Fitting a nanobody to a DNA-binding protein from Thermoproteaceae

How does a binder cover a surface that is partly oily and partly polar? This site combines aliphatic and aromatic side chains on beta strands with backbone groups that need hydrogen-bond partners, and it is bordered by loops and a short helix. Burying the nonpolar parts is favorable, but burying a polar group without a partner has a cost. The target is a DNA-binding protein from Thermoproteaceae, possibly just one domain of it, and the binder is a nanobody (VHH).

Target sequence: MTLRYIAEGRLVGGRCTRCGGAFFPYSPICIHCGGEARPEEVPRSGVVLSYSVVHVSNGRFKTPYTVAIAKFGDFQLPGYVKEGPVDIGDEVVWEVGELEGDRWYYFRRLR

Starting nanobody: DVQLVESGGGLVQPGGSLRLSCAASESISSFDFMAWYRQGPGEQRELVAVIVDEGTEVYADSVKGRFTISRDNAKNMVYLLMSNLRPEDTAVYYCNRMFYGPWGQGTQVTVSS

In silico complex, binder last:
């Protein structure tokens, strides 16, 4: 389900019809309360909540690279940051494109 | 589907430590985001820590410096080492492979004097 949305260039979370809670990725069953959830598009821009910079890796990515937890509206999700650096509070956008040979999502600093 | 079983929870006093374990039923891709979430009483489930098999760990601000996520791919295990525990860390803790179901039952951590 999530893979289909990403292939279409979309990030889709869930919004519970019972408790109103948001979560990512989408599931028809709310992870917070077990109620029915509906799909909701993740807003394009968000803010970095936390990050790590990797200087030594097993070789999939060029180092250094960054992984962040970012909040887009009510949705929190982790992602690789393309063309860092970032800091907590920086504004980012998500994009879907090529990430090390796979079609996937990543964050890009807005500036 | 990969099934995940959490364990290692319990009752602990403030300032104490616990190590949570997450056993996967089969191999986990080195590129999967593995995560710990928690859900306190009456709260929404929140992301606590994320690890990508390439050694990257990212933490929620509320646990940074106190919790350490790790994994052992050879054993299909993910861990959460929790130290300097506080009452607000009281929650059911869930391990999850992001973008995939299903969720396990979780393991209860209670921090109480």
């Amino acid at each position: 389900m999530t893979l289909r949305y990403i292939a279409e260039g979309r990030l889709v979370g869930g919004r519970c019809t019972r408790c109103g809670g948001a979560f990512f990725p989408y599931s028809p069953i709310c992870i917070h309360c077990g109620g029915e959830a509906r799909p909701e598009e993740v807003p394009r821009s968000g803010v970095v909540l936390s990050y790590s910079v990797v200087h030594v890796s097993n070789g999939r990515f060029k180092t250094p690279y960054t992984v962040a937890i970012a909040k887009f509206g009510d949705f929190q999700l982790p992602g690789y940051v393309k063309e860092g650096p970032v800091d907590i509070g920086d504004e980012v956008v998500w994009e879907v494109g090529e990430l090390e040979g796979d079609r996937w999502y990543y964050f890009r600093r807005l500036r | 589907d990969v099934q995940l079983v959490e364990s290692g929870g319990g009752l602990v006093q403030p300032g104490g430590s616990l190590r949570l374990s997450c056993a996967a039923s089969e191999s986990i891709s080195s590129f999967d985001f593995m995560a710990w979430y928690r859900q306190g009483p009456g709260e929404q489930r929140e992301l606590v820590a994320v690890i990508v098999d390439e050694g990257t760990e990212v933490y929620a601000d509320s646990v940074k410096g106190r919790f350490t996520i790790s994994r052992d791919n050879a054993k299909n295990m993910v861990y959460l080492l929790m130290s300097n525990l506080r009452p607000e860390d009281t929650a059911v803790y869930y391990c999850n492979r992001m973008f995939y179901g299903p969720w396990g039952q979780g393991t209860q951590v209670t921090v109480s004097s």

All structures and binding changes here are computed from predicted interfaces, and none is measured. Numbering runs sequentially along each chain and follows no antibody scheme.

At the start, the nanobody's CDR2 runs alongside the target strand containing S50 and S52, CDR1 lies against the target's P78 and Y80, and CDR3 reaches the target's F24, P25 and W104. Framework residues meet the target's I31 and H32. Every substitution is in the binder, and each mutant is made from and compared with the best design so far.

1. What does F99N do in CDR3, where the phenylalanine rests against the target's T2, F24, P25, W104 and Y105? The mutant is expected to be a much weaker binder. Asparagine still meets F24, P25 and W104 but no longer reaches T2 or Y105. A small polar amide is probably a poor filling for a patch lined with rings. The starting design stays.

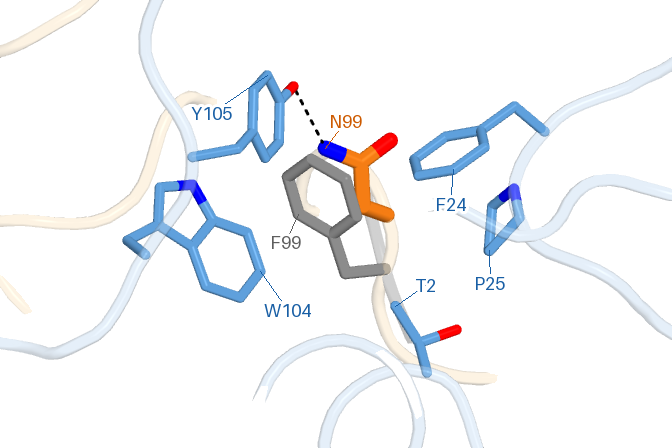
F99N among the target's T2, F24, P25, W104 and Y105, with the old side chain gray, the new one orange and target residues blue. Dashes in these pictures mark polar contacts in a single prediction; some don't hold up in repeat predictions, and the text doesn't count them.

2. What follows from F31Y+E54G, given that F31 in CDR1 leans on the target's R60 and E54 in CDR2 only grazes the target's N58? This pair is expected to make a weaker binder and is dropped. Tyrosine keeps the R60 contact, while glycine has no lasting partner. The added hydroxyl, the lost charge or a looser loop could be responsible, and a double mutant cannot tell us which.

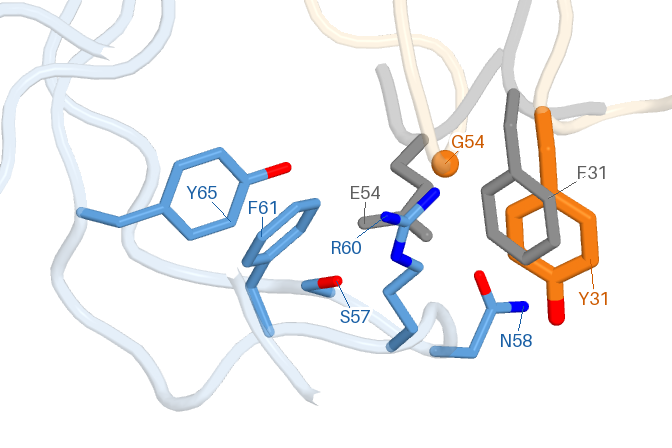
F31Y+E54G near the target's S57, N58, R60, F61 and Y65.

3. In CDR2, Y59 makes a backbone hydrogen bond to the target's S50, so how does Y59G fare? It is expected to be a stronger binder and becomes the best design so far. The hydrogen bond survives, since it needs no side chain, and the neighboring binder residue V58 now touches the target's S52. Removing the bulky ring may let this stretch settle against the target strand, though the contacts say little about why.

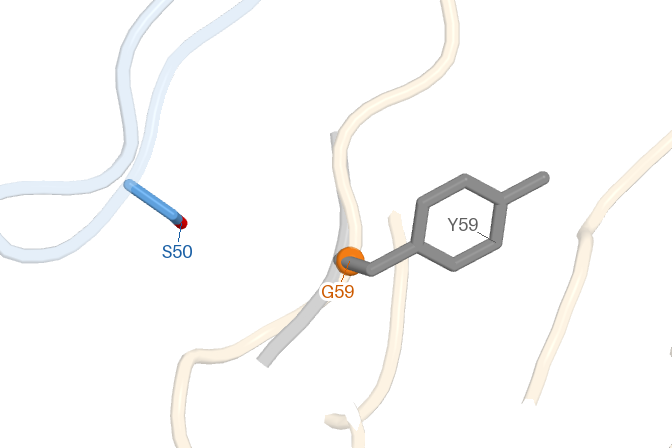
Y59G beside the target's S50.

4. How does the ring-lined patch around F99, including the target's F24, P25 and W104, respond to F99D? A much weaker binder is expected, so phenylalanine stays. Aspartate only brushes T2 and W104. The binder's Y100 also loses the target's L3, although its L47 picks up the target's Q76. A carboxylate is costly to strip of water, and this patch probably offers nothing in return.

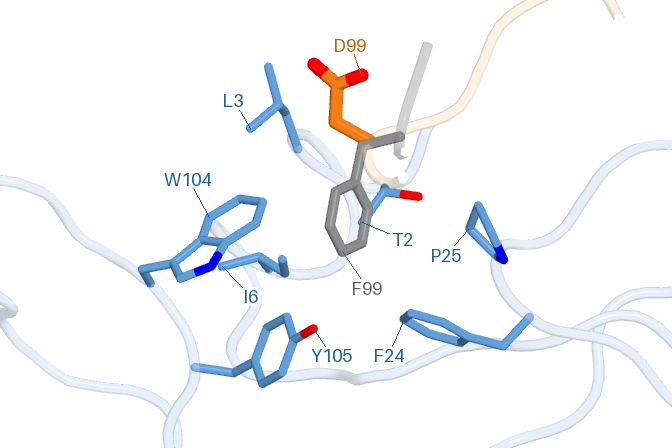
F99D with the target's T2, L3, F24, P25, W104 and Y105.

5. Next door, Y100 lies against the target's L3. What happens when Y100F removes its hydroxyl? The mutant is expected to be a weaker binder and is set aside. The ring still touches L3, but a hydrogen bond from the binder's R45 to the backbone of the target's I31 disappears. The hydroxyl may help position the binder indirectly, as the local contact does not explain the result.

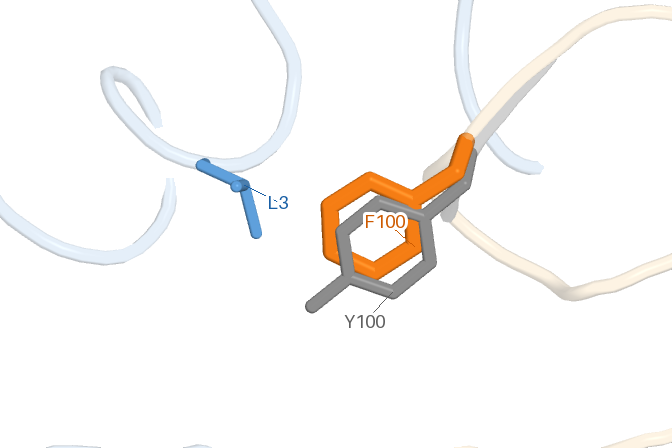
Y100F next to the target's L3.

6. What comes of F33W in CDR1, where phenylalanine covers the target's V67, P78, G79 and Y80? This one is expected to be a stronger binder, and it is carried forward. Tryptophan keeps P78, G79 and Y80, gives up V67 and reaches Y105. The binder's V52 takes over V67 and its F99 gains the target's L3, while V50 and V58 shed some contact. The larger ring plausibly links the surface around P78 to the aromatic patch that holds F99.

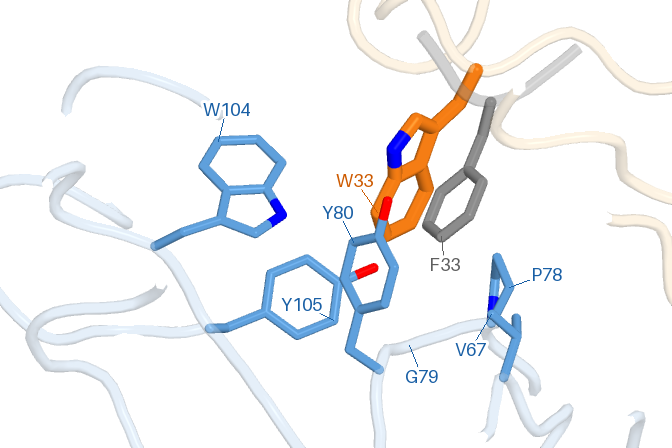
F33W with the target's V67, P78, G79, Y80, W104 and Y105.

7. The binder's V50, in CDR2, also sits on the target's P78. What does one more carbon do in V50L? The expectation is a weaker binder, so valine remains. Leucine touches P78 and nothing new, while the binder's T56 loses packing against the target's Y65 and F99 loses L3. The longer side chain may nudge its neighbors out of place.

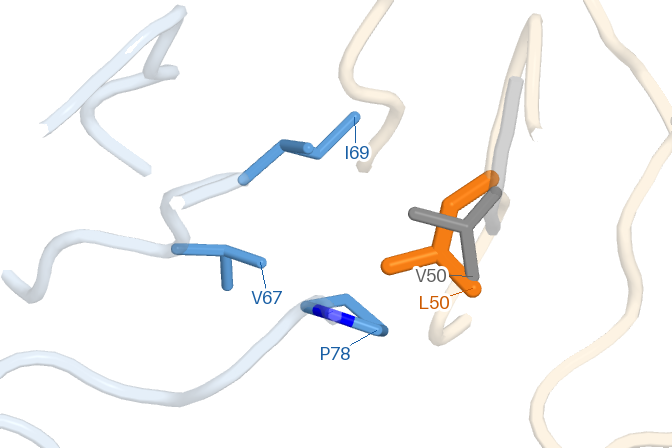
V50L near the target's V67, I69 and P78.

8. How does CDR2 respond to V52M+G55F, when V52 touches the target's V67 and Y80 and G55 has no steady partner? The mutant is expected to be a stronger binder and becomes the best design so far. Methionine keeps both contacts and adds P78 and G79, while phenylalanine lies along the target loop of V56, S57 and N58. Nearby contacts rearrange, with the binder's V58 gaining the target's S52 and A68 and W33 giving up G79. Extra buried surface is the likely benefit, but neither substitution can be credited alone.

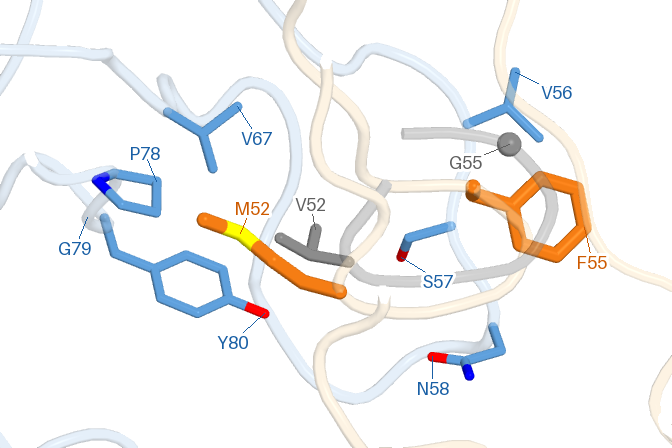
V52M+G55F with the target's V56, S57, N58, V67, P78, G79 and Y80.

9. F99 now contacts the target's T2, L3, F24, P25, W104 and Y105. What about F99L, which keeps the position hydrophobic? It is expected to be a weaker binder and is not kept. Leucine misses L3 and Y105, and the binder's W33 slips away from Y80, W104 and Y105 toward V67. Hydrophobicity alone seems insufficient, and the broad, flat ring may both fill the patch and support W33.

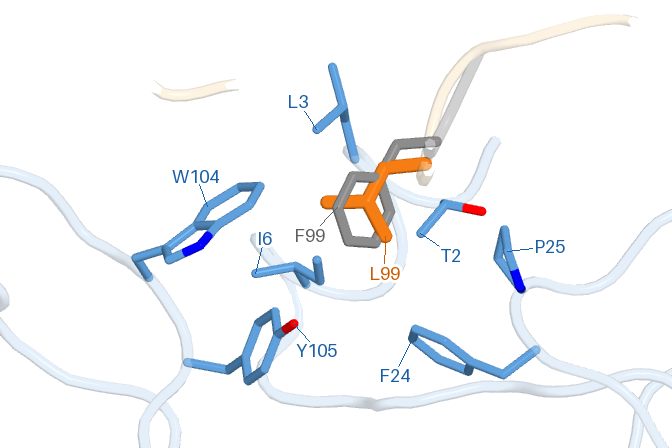
F99L among the target's T2, L3, F24, P25, W104 and Y105.

10. With the binder's F31 resting on the target's positively charged R60, what does the negative charge of F31E bring? The mutant is expected to be about an equal binder, and the best design so far stands. Glutamate makes only a glancing contact with R60, and no salt bridge appears. Opposite charges at an edge may simply stay hydrated, and the ring was perhaps contributing little.

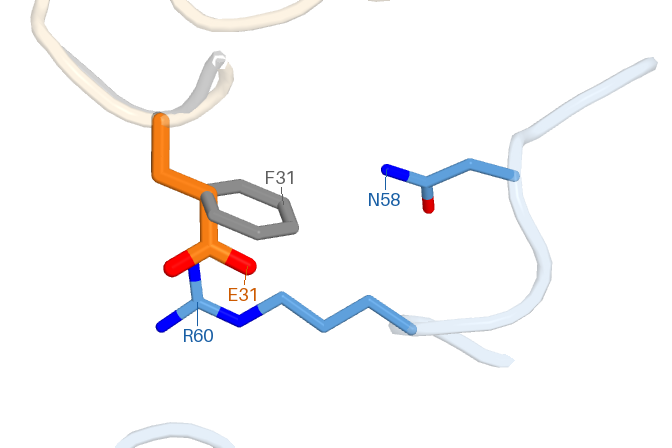
F31E near the target's N58 and R60.

11. What if G59T returns a side chain to the position whose backbone bonds to the target's S50? It is expected to be neither a stronger nor a weaker binder, so glycine stays. The hydrogen bond persists, and the binder's V58 loses the target's S52 at no apparent cost. The earlier gain therefore probably came from removing tyrosine's bulk, with no special need for glycine.

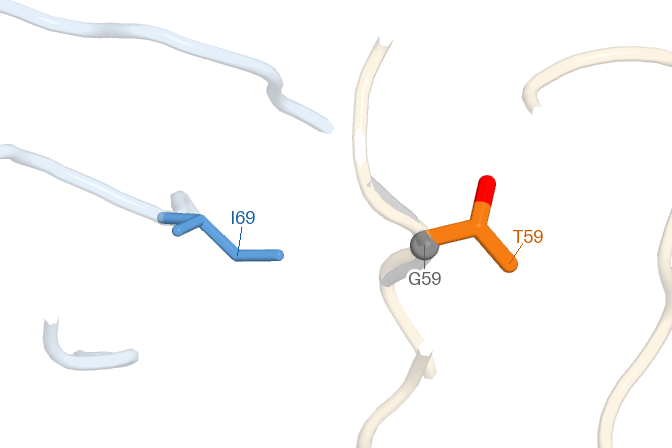
G59T with the target's I69.

12. What is the effect of F55L+F99P, where F55 lies on the target's V56, S57 and N58 and F99 occupies the patch around F24 and W104? A much weaker binder is expected, and both substitutions are discarded. Leucine loses N58, proline retains only T2 and P25, and the binder's W33 again leaves Y80, W104 and Y105. The other mutants at position 99 make proline the likelier cause, although this pair does not isolate it.

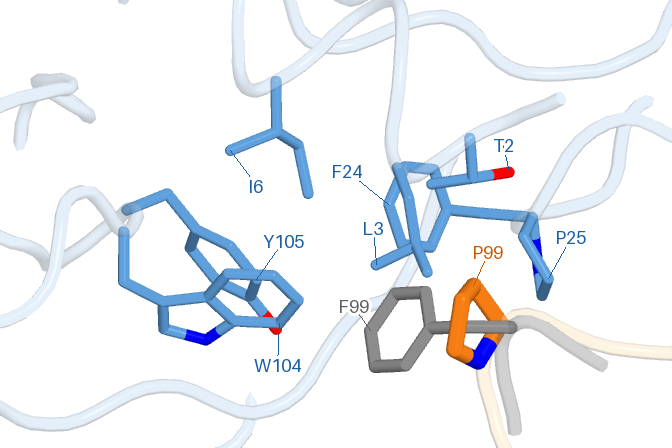
F99P with the target's T2, L3, F24, P25, W104 and Y105.

13. Back at the contact between the binder's F31 and the target's R60, how does the small, polar side chain of F31T do? It is expected to be a comparable binder, and phenylalanine is retained. Threonine hardly reaches R60. As with glutamate, giving up the ring costs nothing evident. That tolerance casts suspicion on E54G in the earlier double mutant, though tyrosine was never tried alone.

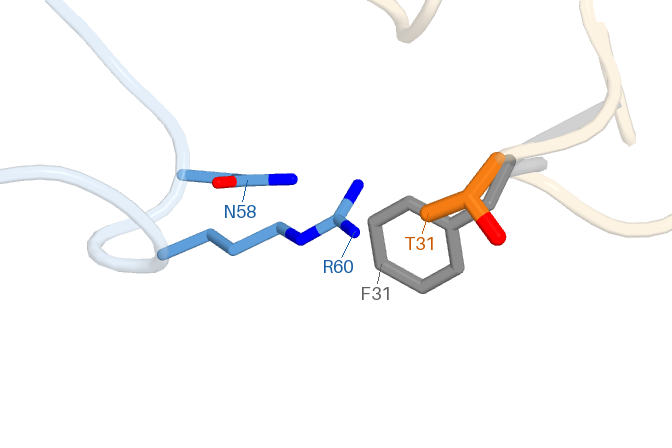
F31T near the target's N58 and R60.

14. In CDR2, T56 hydrogen-bonds to the target's Y65 and nestles against Y65, V67 and Y80. What does T56V do by exchanging a hydroxyl for a methyl? The mutant is expected to be a weaker binder, so threonine stays. Valine keeps the packing and even adds the target's V54, but it cannot make the hydrogen bond, and the binder's F55 and V58 lose some contact. Since the shapes are so similar, the hydroxyl is probably what matters.

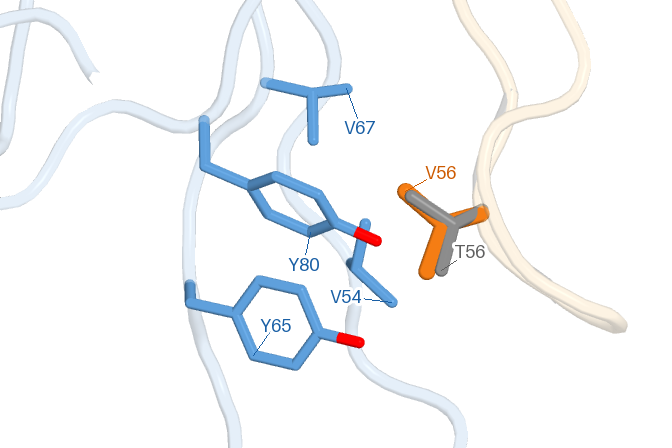
T56V with the target's V54, Y65, V67 and Y80.

15. What happens with V58P, at a CDR2 residue seated among the target's Y51, S52, V67, A68 and I69? This is expected to be a much weaker binder and goes no further. Proline holds no steady contact, and the whole nanobody shifts, with its L47 moving onto the target's L77 and P78 and its M52 leaving P78 and G79. Proline restricts the backbone and lacks an amide hydrogen, which likely disrupts the strand-like stretch between the hydrogen-bonding residues 57 and 59.

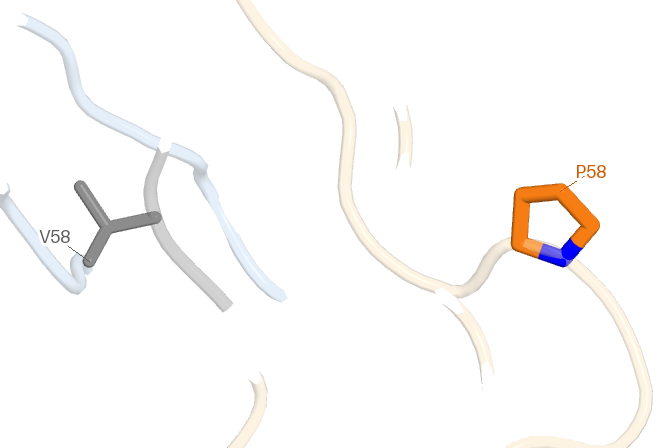
V58P, with the earlier binder superimposed on the mutant's pose.

16. How does the larger side chain of T56L compare with threonine, which bonds to the target's Y65 and touches V67 and Y80? Leucine is expected to give a weaker binder and is dropped. It touches the same residues without the hydrogen bond, while the binder's F55 loses the target's N58 and V58 loses S52 and A68. As with valine, nonpolar surface apparently cannot replace the hydroxyl.

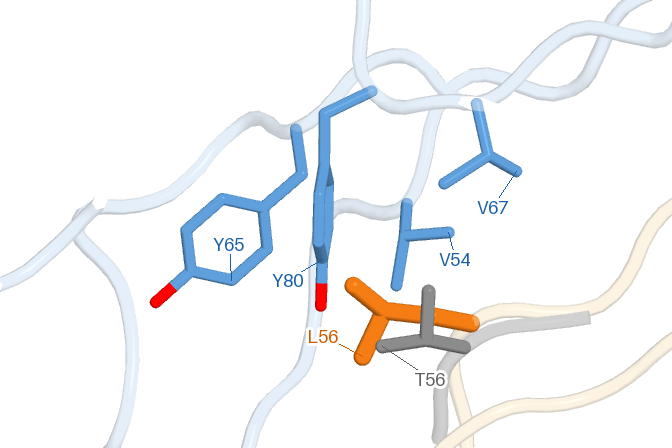
T56L with the target's V54, Y65, V67 and Y80.

17. D53 in CDR2 makes only faint contact with the target's N58, Y65 and Y80. What does D53P change? The mutant is expected to be a weaker binder, and aspartate stays. Proline skims R60 and Y80, and the binder's E54 gains a hydrogen bond to the target's S57. However, F55 lifts off the target's V56 and S57, and M52 loses P78. A residue with little contact of its own may still shape the loop that presents its neighbors.

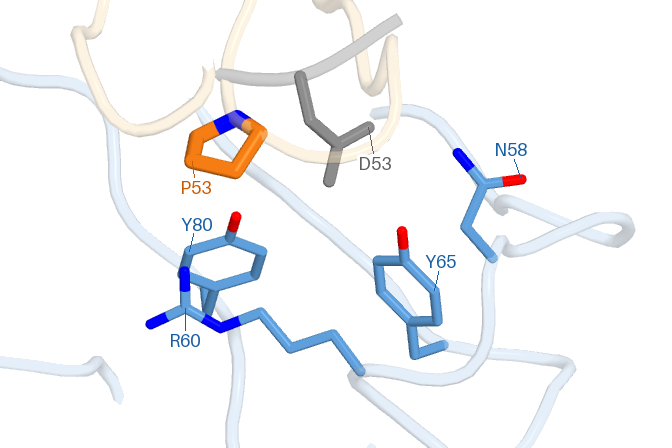
D53P near the target's N58, R60, Y65 and Y80.

18. What does F55M do where the binder's ring lies along the target's V56, S57 and N58? It is expected to be much the same as a binder, so phenylalanine is kept. Methionine holds V56 and S57 and lets go of N58. This spot seems not to require an aromatic ring, either because another sizeable nonpolar group serves or because the position contributes little.

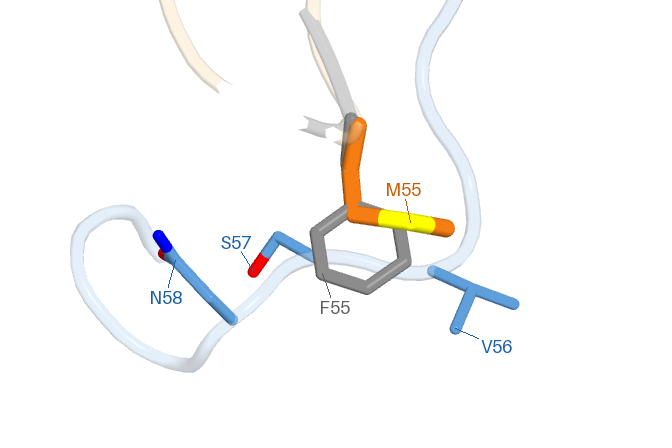
F55M beside the target's V56, S57 and N58.

The best design overall is the one from mutant 8, carrying F33W+V52M+G55F+Y59G. It is expected to be a much stronger binder than the starting nanobody, and its interface is predicted with confidence.

Final nanobody: DVQLVESGGGLVQPGGSLRLSCAASESISSFDWMAWYRQGPGEQRELVAVIMDEFTEVGADSVKGRFTISRDNAKNMVYLLMSNLRPEDTAVYYCNRMFYGPWGQGTQVTVSS

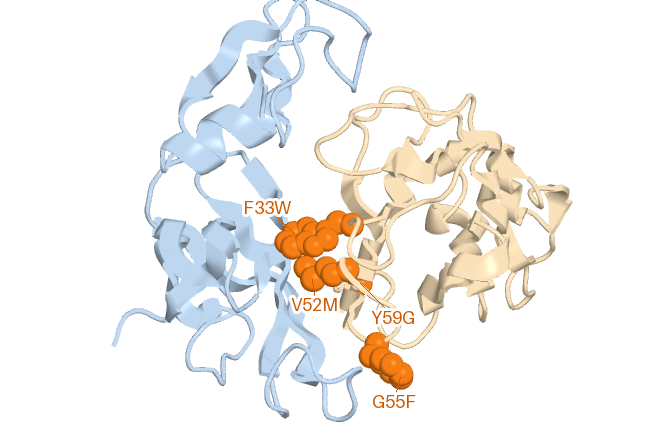
The final complex, with the target pale blue, the binder pale orange and the side chains that differ from the start as orange spheres.

So what does this target want? The predictions favor large aromatic side chains at two binder positions: phenylalanine at 99, in the patch around the target's F24, P25 and W104, and tryptophan at 33, spanning P78, Y80, W104 and Y105. In CDR2 they favor a compact valine at 50, methionine at 52 together with phenylalanine or methionine at 55, and threonine at 56 for its hydrogen bond to the target's Y65. Residues 57 to 59 do best lying along the target's S50 to S52, with valine at 58 and a small residue at 59. Tyrosine is preferred at 100, while position 31 accepts quite different side chains. The framework contacts with the target's I31 and H32 remain in the final design, but those binder residues were never varied.

The predictions argue against smaller, polar or charged residues at 99, leucine at 50, purely nonpolar replacements at 56, and proline at 53 or 58.